# Fitting a minibinder to a helical face of glutamyl-tRNA amidotransferase

The surface covered by the binder was a helical face of bacterial glutamyl-tRNA amidotransferase, where tyrosines, methionines and other greasy side chains lay among lysines, glutamates and an arginine. The binder was a 65-residue miniprotein that met this face with two helices. All structures and all shifts in binding described here came from computation, not from experiment.

Target sequence: MAILDELNDALKEAMKTKEKAKLDAIRQVKSEIEEKRAEKGEDITDELVLGVIKSYVKKMTKAVEEYQSLGDRGTEMAEKIQFEIDFLGTWLPEQVSDEDVEKIVDEVLSEMGEVDISQMGKVIGAVMAKGDGIDGGTVSKIVKGKLS

Starting binder: QRREYDRDDARFRFRLVRRFADEEREAGGSGERLRTAAEFAIPELRANGLEKEARELEALLERMR

A model of the two together, with the target as the first chain:
């Protein structure tokens, strides 16, 4: 199913359940999709839609960081914005930092107990199953370094 | 280049404050959360040349109870 179709389905559901935060988020993203389509004269593709969602989430993330820096005065606003980030992020693979990849590798190795380098493929597979946005090359490098 | 990047962020925050105002109005709230959001956003709007938006938020603050 195309991502635009998924957004339209989510919009219909949010209307039925009267989830205003979801309605607002989807409407903003759809407005930006149409603006970009008209500006570039492009068809609405999954690539265009994902690009718009990524940009919107990035702006929201910056806003969250600023409201969080206000302490208690900004907490409620940061929580509202974080909800939209989490909701829209369901369409995006989250980029996992090298530091966080290493933490995931350590967790998997702890869960599996004693493994050796001959089981490297099994370890890598278990790490990749922990989430999207995990770079397989980074995982391989870290796992190899830890099992050598 | 930095200034242009901050301008988009400031405009985005302006929209967020307007959304908070709508929510506060619908909920019958005191307006304190809206005041906090607007007071944070106004200096950033002005620093990025978004004077019309800054004035809109200032007018909103004056109408708060």

Each mutant was built from, and compared with, the best binder so far, called the template. Every change was made in the binder.

## 1. p.Phe12Lys

Phe12, in the first helix, rested against the target's Tyr56, Lys59 and Met60. With lysine there, the mutant ranked lower and could not be placed reliably on the target. A flexible, charged chain was probably a poor substitute for a ring on this largely nonpolar patch, especially beside another lysine.

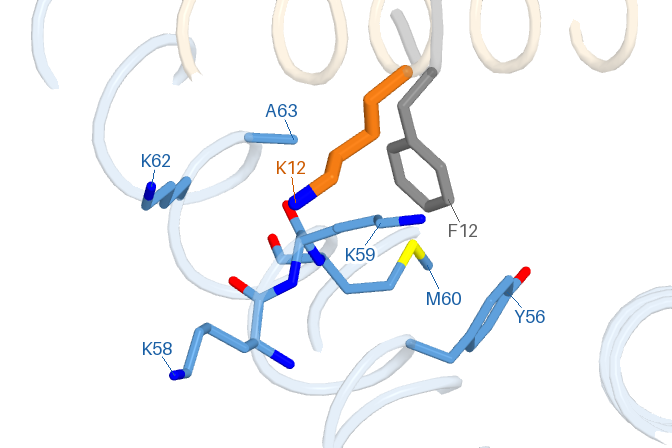
The p.Phe12Lys mutant laid onto the earlier pose, with the old side chain gray, the new one orange, and target residues including Tyr56, Lys59 and Met60 blue. Here and below, any dashes link polar atoms that lie close in one sampled model; the text counts only contacts that most of the models share.

## 2. p.Arg11Lys

Arg11, also in the first helix, had no lasting contact with the target. Computed binding stayed about level, so the template stood. Lysine kept the charge and likewise touched nothing consistently. The binder's Arg19 traded its salt bridge with target Asp24 for a hydrogen bond to target Tyr56.

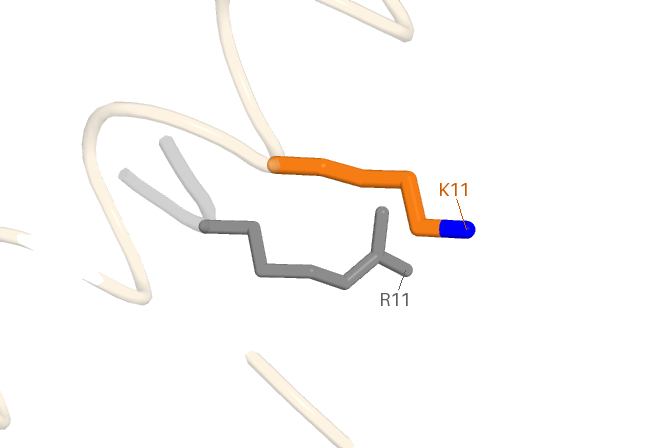
Close-up of p.Arg11Lys, with no target residue near enough to draw.

## 3. p.Arg33Pro

In the second helix, Arg33 lay against target Glu76 and formed a salt bridge with it. The proline mutant ranked about the same and was not kept. Proline still touched Glu76 but could not pair with its charge, suggesting that this bridge contributed little.

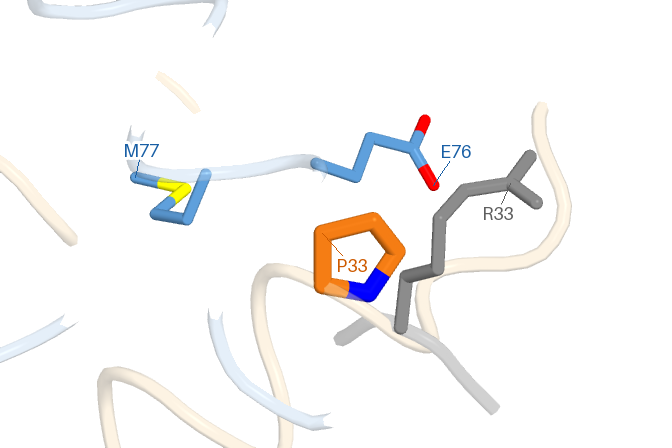
Close-up of p.Arg33Pro with target Glu76 and Met77.

## 4. p.Phe12Ala and p.Phe20His

Both rings belonged to the first helix: Phe12 covered target Tyr56, Lys59 and Met60, and Phe20 met target Met77 and Ile81. Computed binding went down, and no dependable pose emerged. Alanine removed one ring and histidine made the other more polar, plausibly weakening both hydrophobic patches, although their separate effects were unknown.

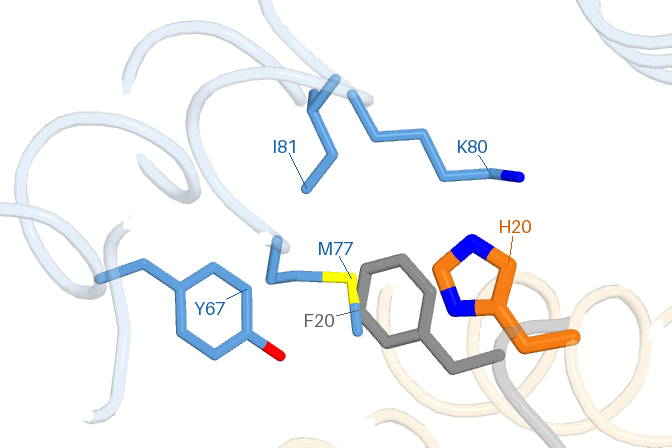
Close-up of p.Phe20His with target Tyr67, Met77, Lys80 and Ile81.

## 5. p.Arg13His

Arg13 reached from the first helix to form a salt bridge with target Glu66. The ranking hardly moved, and arginine stayed. Histidine instead leaned on target Tyr67 and hydrogen-bonded to it, while the binder's Thr36 gained a hydrogen bond to target Arg73. These contacts may have offset the lost bridge.

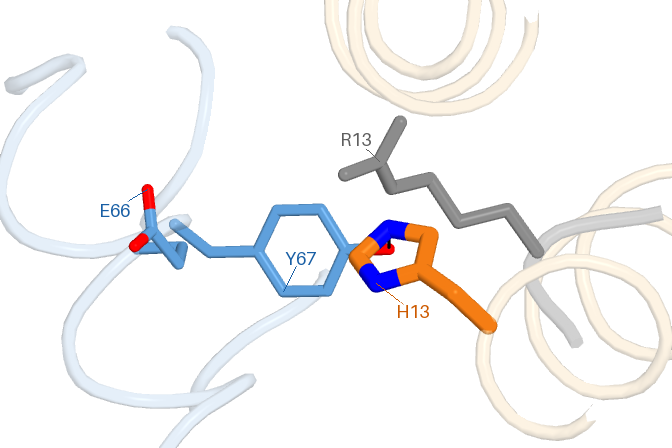
Close-up of p.Arg13His with target Glu66 and Tyr67.

## 6. p.Glu23Gln

Glu23, in the first helix, paired with target Lys80 but also sat near the negative charge of target Asp24. This mutant ranked higher and became the template.

Gln23 hydrogen-bonded to both residues and nestled against target Lys20 and Ala21. The likely benefit was that a neutral amide could serve an acidic and a basic neighbor at once, without repulsion. The gain came even though the binder's Glu24 now lay close to the like-charged target Glu76.

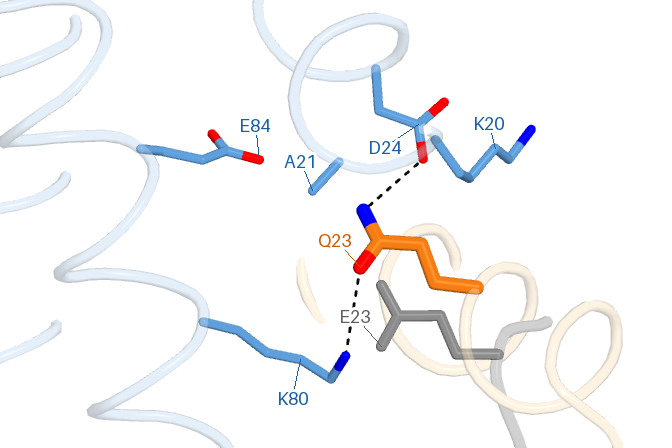
Close-up of p.Glu23Gln with target Lys20, Ala21, Asp24 and Lys80.

## 7. p.Asp9Glu

Asp9, early in the first helix, formed a salt bridge with target Lys62. Computed binding went up with glutamate, and the change was carried forward.

Glu9 itself only grazed Lys62, so its own contacts did not explain the gain. Nearby, the binder's Tyr5 settled against target Glu66 with a hydrogen bond, and its Arg13 met target Ala63. Glutamate favors helices more than aspartate does, which may have helped seat this end of the binder.

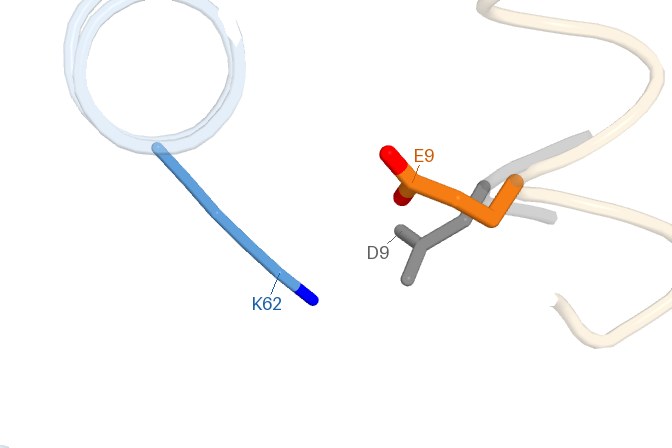
Close-up of p.Asp9Glu with target Lys62.

## 8. p.Tyr5Leu and p.Ala37Pro

Tyr5, in the loop before the first helix, touched and hydrogen-bonded to target Glu66. Ala37, in the second helix, touched target Tyr67 and Met77. The double mutant ranked higher and took over as the template.

The pose shifted. Leu5 lay along target Lys62, and Pro37 fitted against target Tyr67 and Leu70. The backbone of the binder's Glu4 hydrogen-bonded to Lys62, while its Asp8 formed a salt bridge with target Lys59 and its Glu9 rested on that lysine. Closer engagement of these lysines may have helped, but neither change could be credited alone.

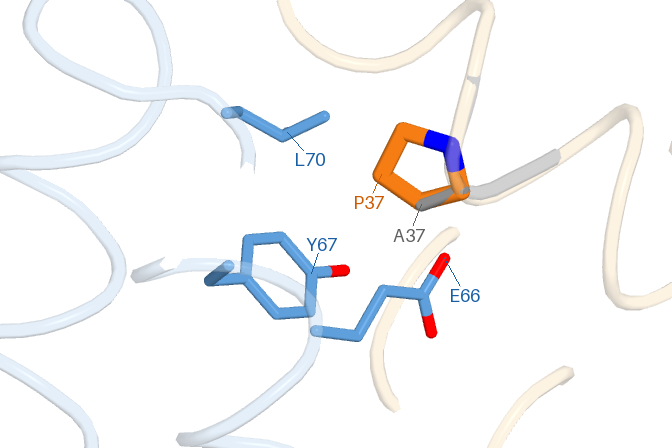
Close-up of p.Ala37Pro with target Glu66, Tyr67 and Leu70, the old binder laid onto the new pose.

## 9. p.Asp8Glu

Asp8, near the start of the first helix, held the salt bridge with target Lys59. Computed binding went down sharply, and aspartate was retained.

Glu8 still made the bridge, but the binder's Glu4 and Leu5 lost their contacts with target Lys62, and its Glu9 no longer rested on Lys59. The extra methylene probably preserved the charge pair at the expense of the surrounding fit.

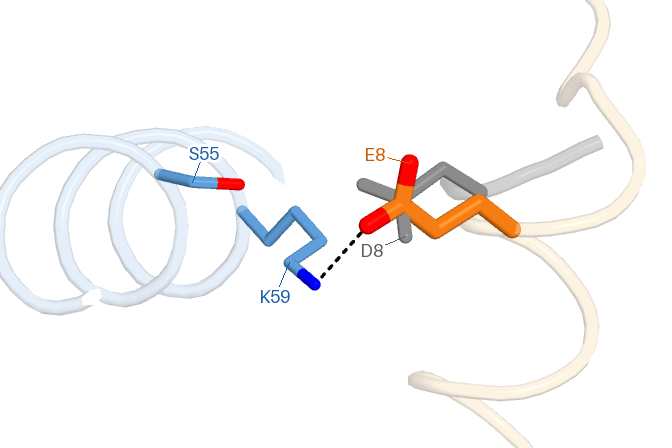
Close-up of p.Asp8Glu with target Ser55 and Lys59.

## 10. p.Leu34Phe

Leu34, in the second helix, sat against target Met77. The mutant ranked lower and was set aside. Phenylalanine spread across target Glu76, Met77 and Lys80, but the binder's Phe20 left target Tyr67, and its Glu4 and Arg13 lost their hydrogen bonds to target Lys62. The larger ring seemed to gain local contact by unsettling the fit elsewhere.

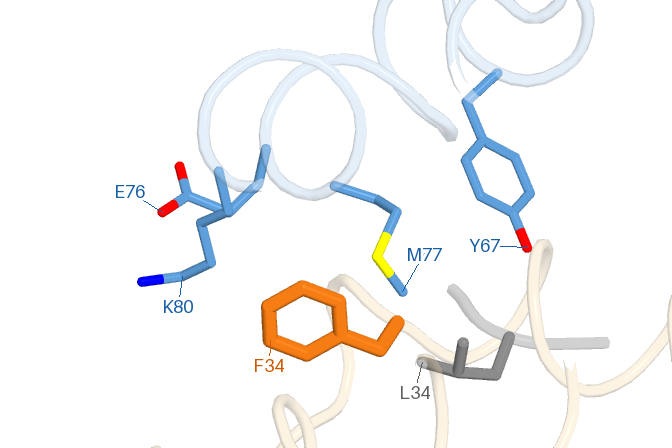
Close-up of p.Leu34Phe with target Tyr67, Glu76, Met77 and Lys80.

## 11. p.Pro37Leu

Pro37 lay against target Tyr67 and Leu70. Leucine there ranked far lower, leaving the template in place. It kept Tyr67 but touched target Met77 instead of Leu70. The binder's Phe20 also lost Tyr67, and its Gln23 lost the hydrogen bond to target Lys80. A bulkier side chain probably could not sit where the compact proline ring had.

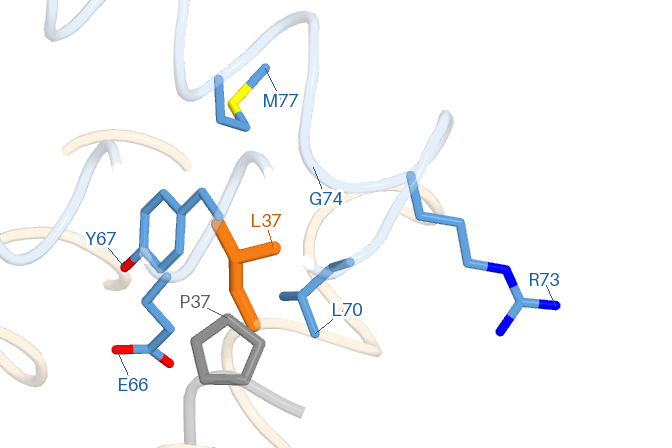
Close-up of p.Pro37Leu with target Tyr67, Leu70 and Met77.

## 12. p.Asp8Glu and p.Leu34Phe

In the template, Asp8 paired with target Lys59 and Leu34 touched target Met77. With both enlarged, computed binding went down and the pair was dropped. Glu8 kept its bridge and Phe34 again covered target Glu76, Met77 and Lys80, while the binder's Glu4, Leu5 and Glu9 lost the same contacts as in mutant 9. The fall was smaller than with p.Asp8Glu alone, so the effects did not simply add.

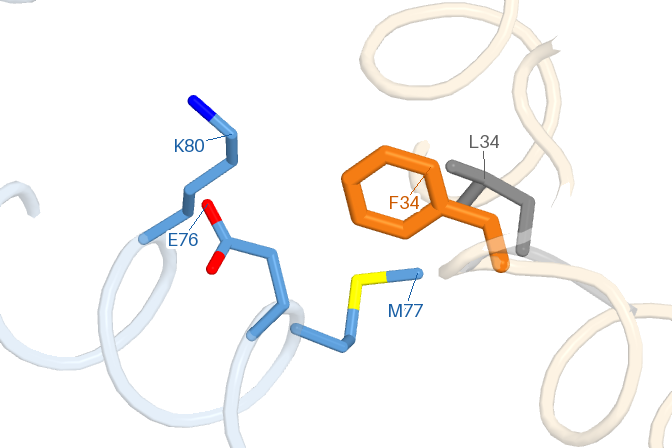
Close-up of p.Leu34Phe with target Glu76, Met77 and Lys80, the old binder laid onto the new pose.

## 13. p.Phe14Tyr and p.Leu34Phe

Phe14, in the first helix, had no regular partner on the target, whereas Leu34 met target Met77. This combination ranked below the template and was discarded. Tyr14 found no partner either. Phe34 made its broader contacts, and the binder's Phe20 again parted from target Tyr67. The resemblance to mutant 10 pointed to Phe34 as the likely cause.

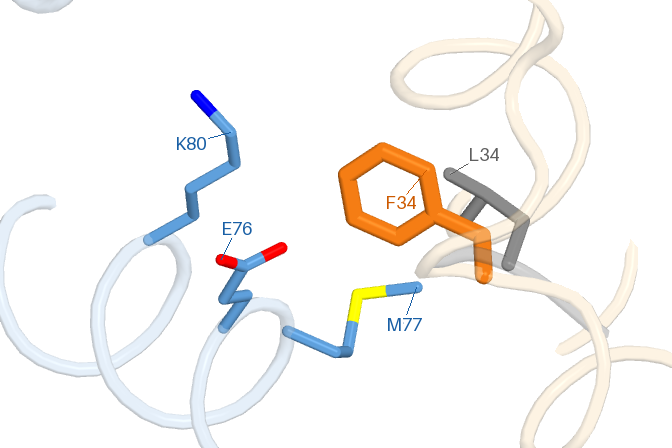
The p.Leu34Phe change beside target Glu76, Met77 and Lys80, with the old binder laid onto the new pose.

## 14. p.Arg11Lys

Arg11 still made no persistent target contact in the current template. Lysine left computed binding essentially unchanged and was not adopted. It also stayed clear of the target, and although the binder's Glu9 stopped resting on target Lys59, either basic residue seemed acceptable here.

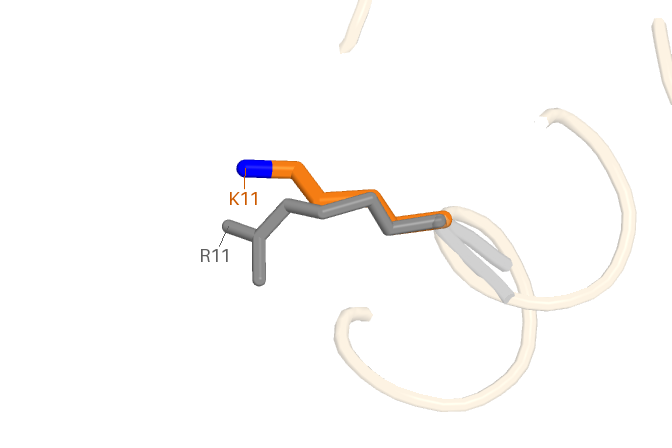
Close-up of p.Arg11Lys, with no target residue within drawing range.

## 15. p.Glu9Asp and p.Arg25Leu

Glu9 rested on target Lys59 and formed a salt bridge with target Lys62. Arg25, further along the first helix, had no stable target contact. The mutant ranked lower and was not kept.

Asp9 only brushed the lysines, and the binder's Glu4, Leu5 and Asp8 lost their contacts with them. Leu25 remained off the interface. The shorter acid was the likelier cause, in line with mutant 7, though this pair alone could not establish that.

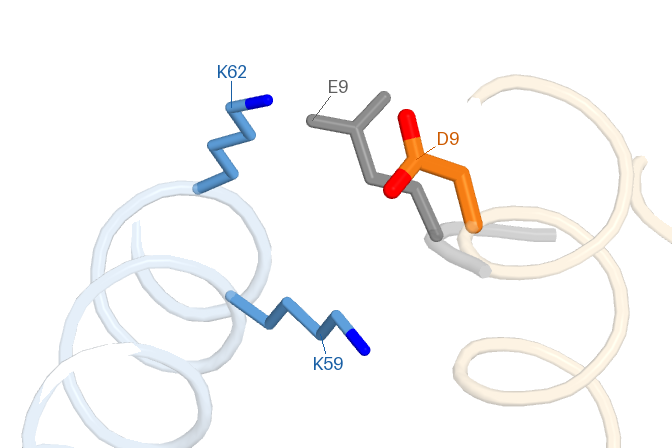
Close-up of p.Glu9Asp with target Lys59 and Lys62.

## 16. p.Arg25Leu

Here Arg25, which did not engage the target, was replaced by itself. Computed binding held roughly steady, and the template remained. Leucine made no lasting contact, and the rest of the interface was undisturbed. This strengthened the inference that p.Glu9Asp had caused the drop in mutant 15.

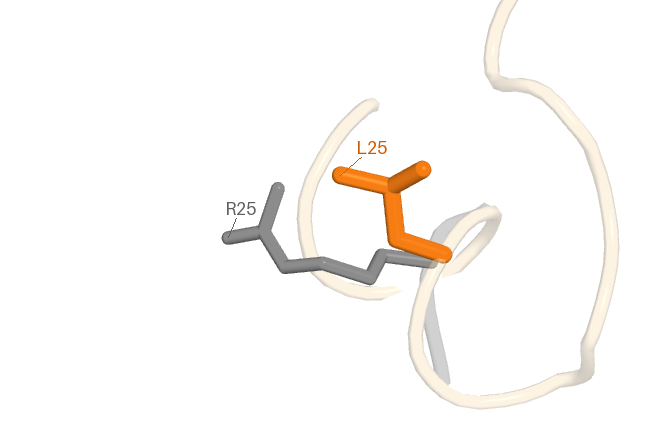
Close-up of p.Arg25Leu, with no target residue close enough to show.

## 17. p.Asp6Ser

Asp6, in the opening loop, had no consistent contact with the target. The serine mutant ranked about level and was not carried forward. Ser6 was similarly uninvolved, and the salt bridge between binder Glu32 and target Arg73 disappeared at no evident cost.

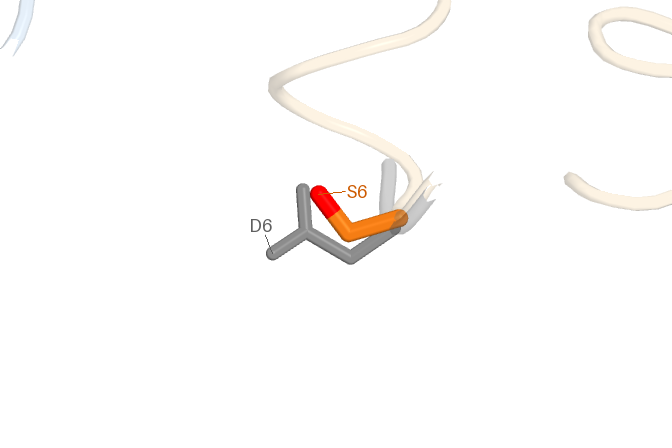
Close-up of p.Asp6Ser, with no target residue near enough to appear.

## 18. p.Pro37Ile

Pro37 bore against target Tyr67 and Leu70. With isoleucine, computed binding went down, so proline stayed. Ile37 touched only Tyr67, and the binder's Phe20 lost that tyrosine while its Leu16 left target Met60. Both leucine and isoleucine thus gave up Leu70 and disturbed Phe20, suggesting that the site needed a compact shape as well as hydrophobicity.

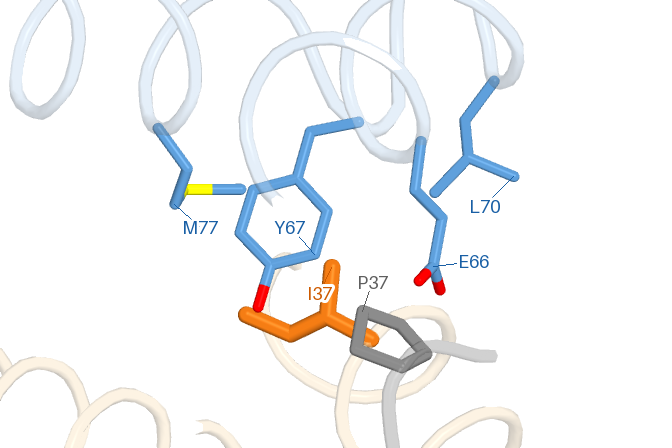
Close-up of p.Pro37Ile with target Glu66, Tyr67, Leu70 and Met77.

## The resulting design

The best design was mutant 8, carrying p.Tyr5Leu, p.Asp9Glu, p.Glu23Gln and p.Ala37Pro. It ranked far higher than the starting binder, and its interface was predicted with confidence.

Final binder: QRRELDRDEARFRFRLVRRFADQEREAGGSGERLRTPAEFAIPELRANGLEKEARELEALLERMR

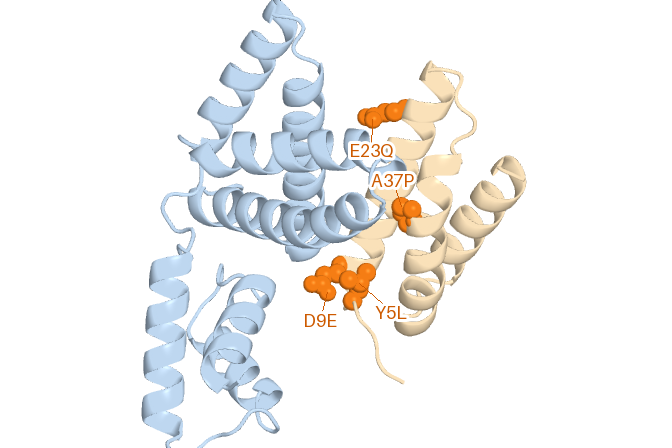
The whole final complex, with the target pale blue, the binder pale orange, and side chains that differ from the start as orange spheres.

## What the predictions favored

The predictions favored a hydrophobic center, with binder Phe12 on target Tyr56, Lys59 and Met60, binder Leu16 on Met60, and binder Phe20 on target Tyr67, Met77, Lys80 and Ile81. Evidence for keeping a ring was direct at position 12, whereas position 20 was changed only in a pair. In the second helix, leucine was preferred to phenylalanine at position 34, against Met77, and proline to leucine or isoleucine at position 37, against target Tyr67 and Leu70.

At the polar edges, length and charge both counted. Target Lys59 and Lys62 were best served by a short acid at binder position 8 and a longer one at position 9, with binder Leu5 alongside. Between target Asp24 and Lys80, a neutral amide was favored at binder position 23. The salt bridges of binder Arg13 and Arg33 were replaceable, and the changes tried singly at positions 6, 11 and 25 made little difference.

The things to avoid were a charge in place of binder Phe12, an acid facing target Asp24, and extra bulk at binder positions 8, 34 or 37, where a local contact could survive or even grow while computed binding went down.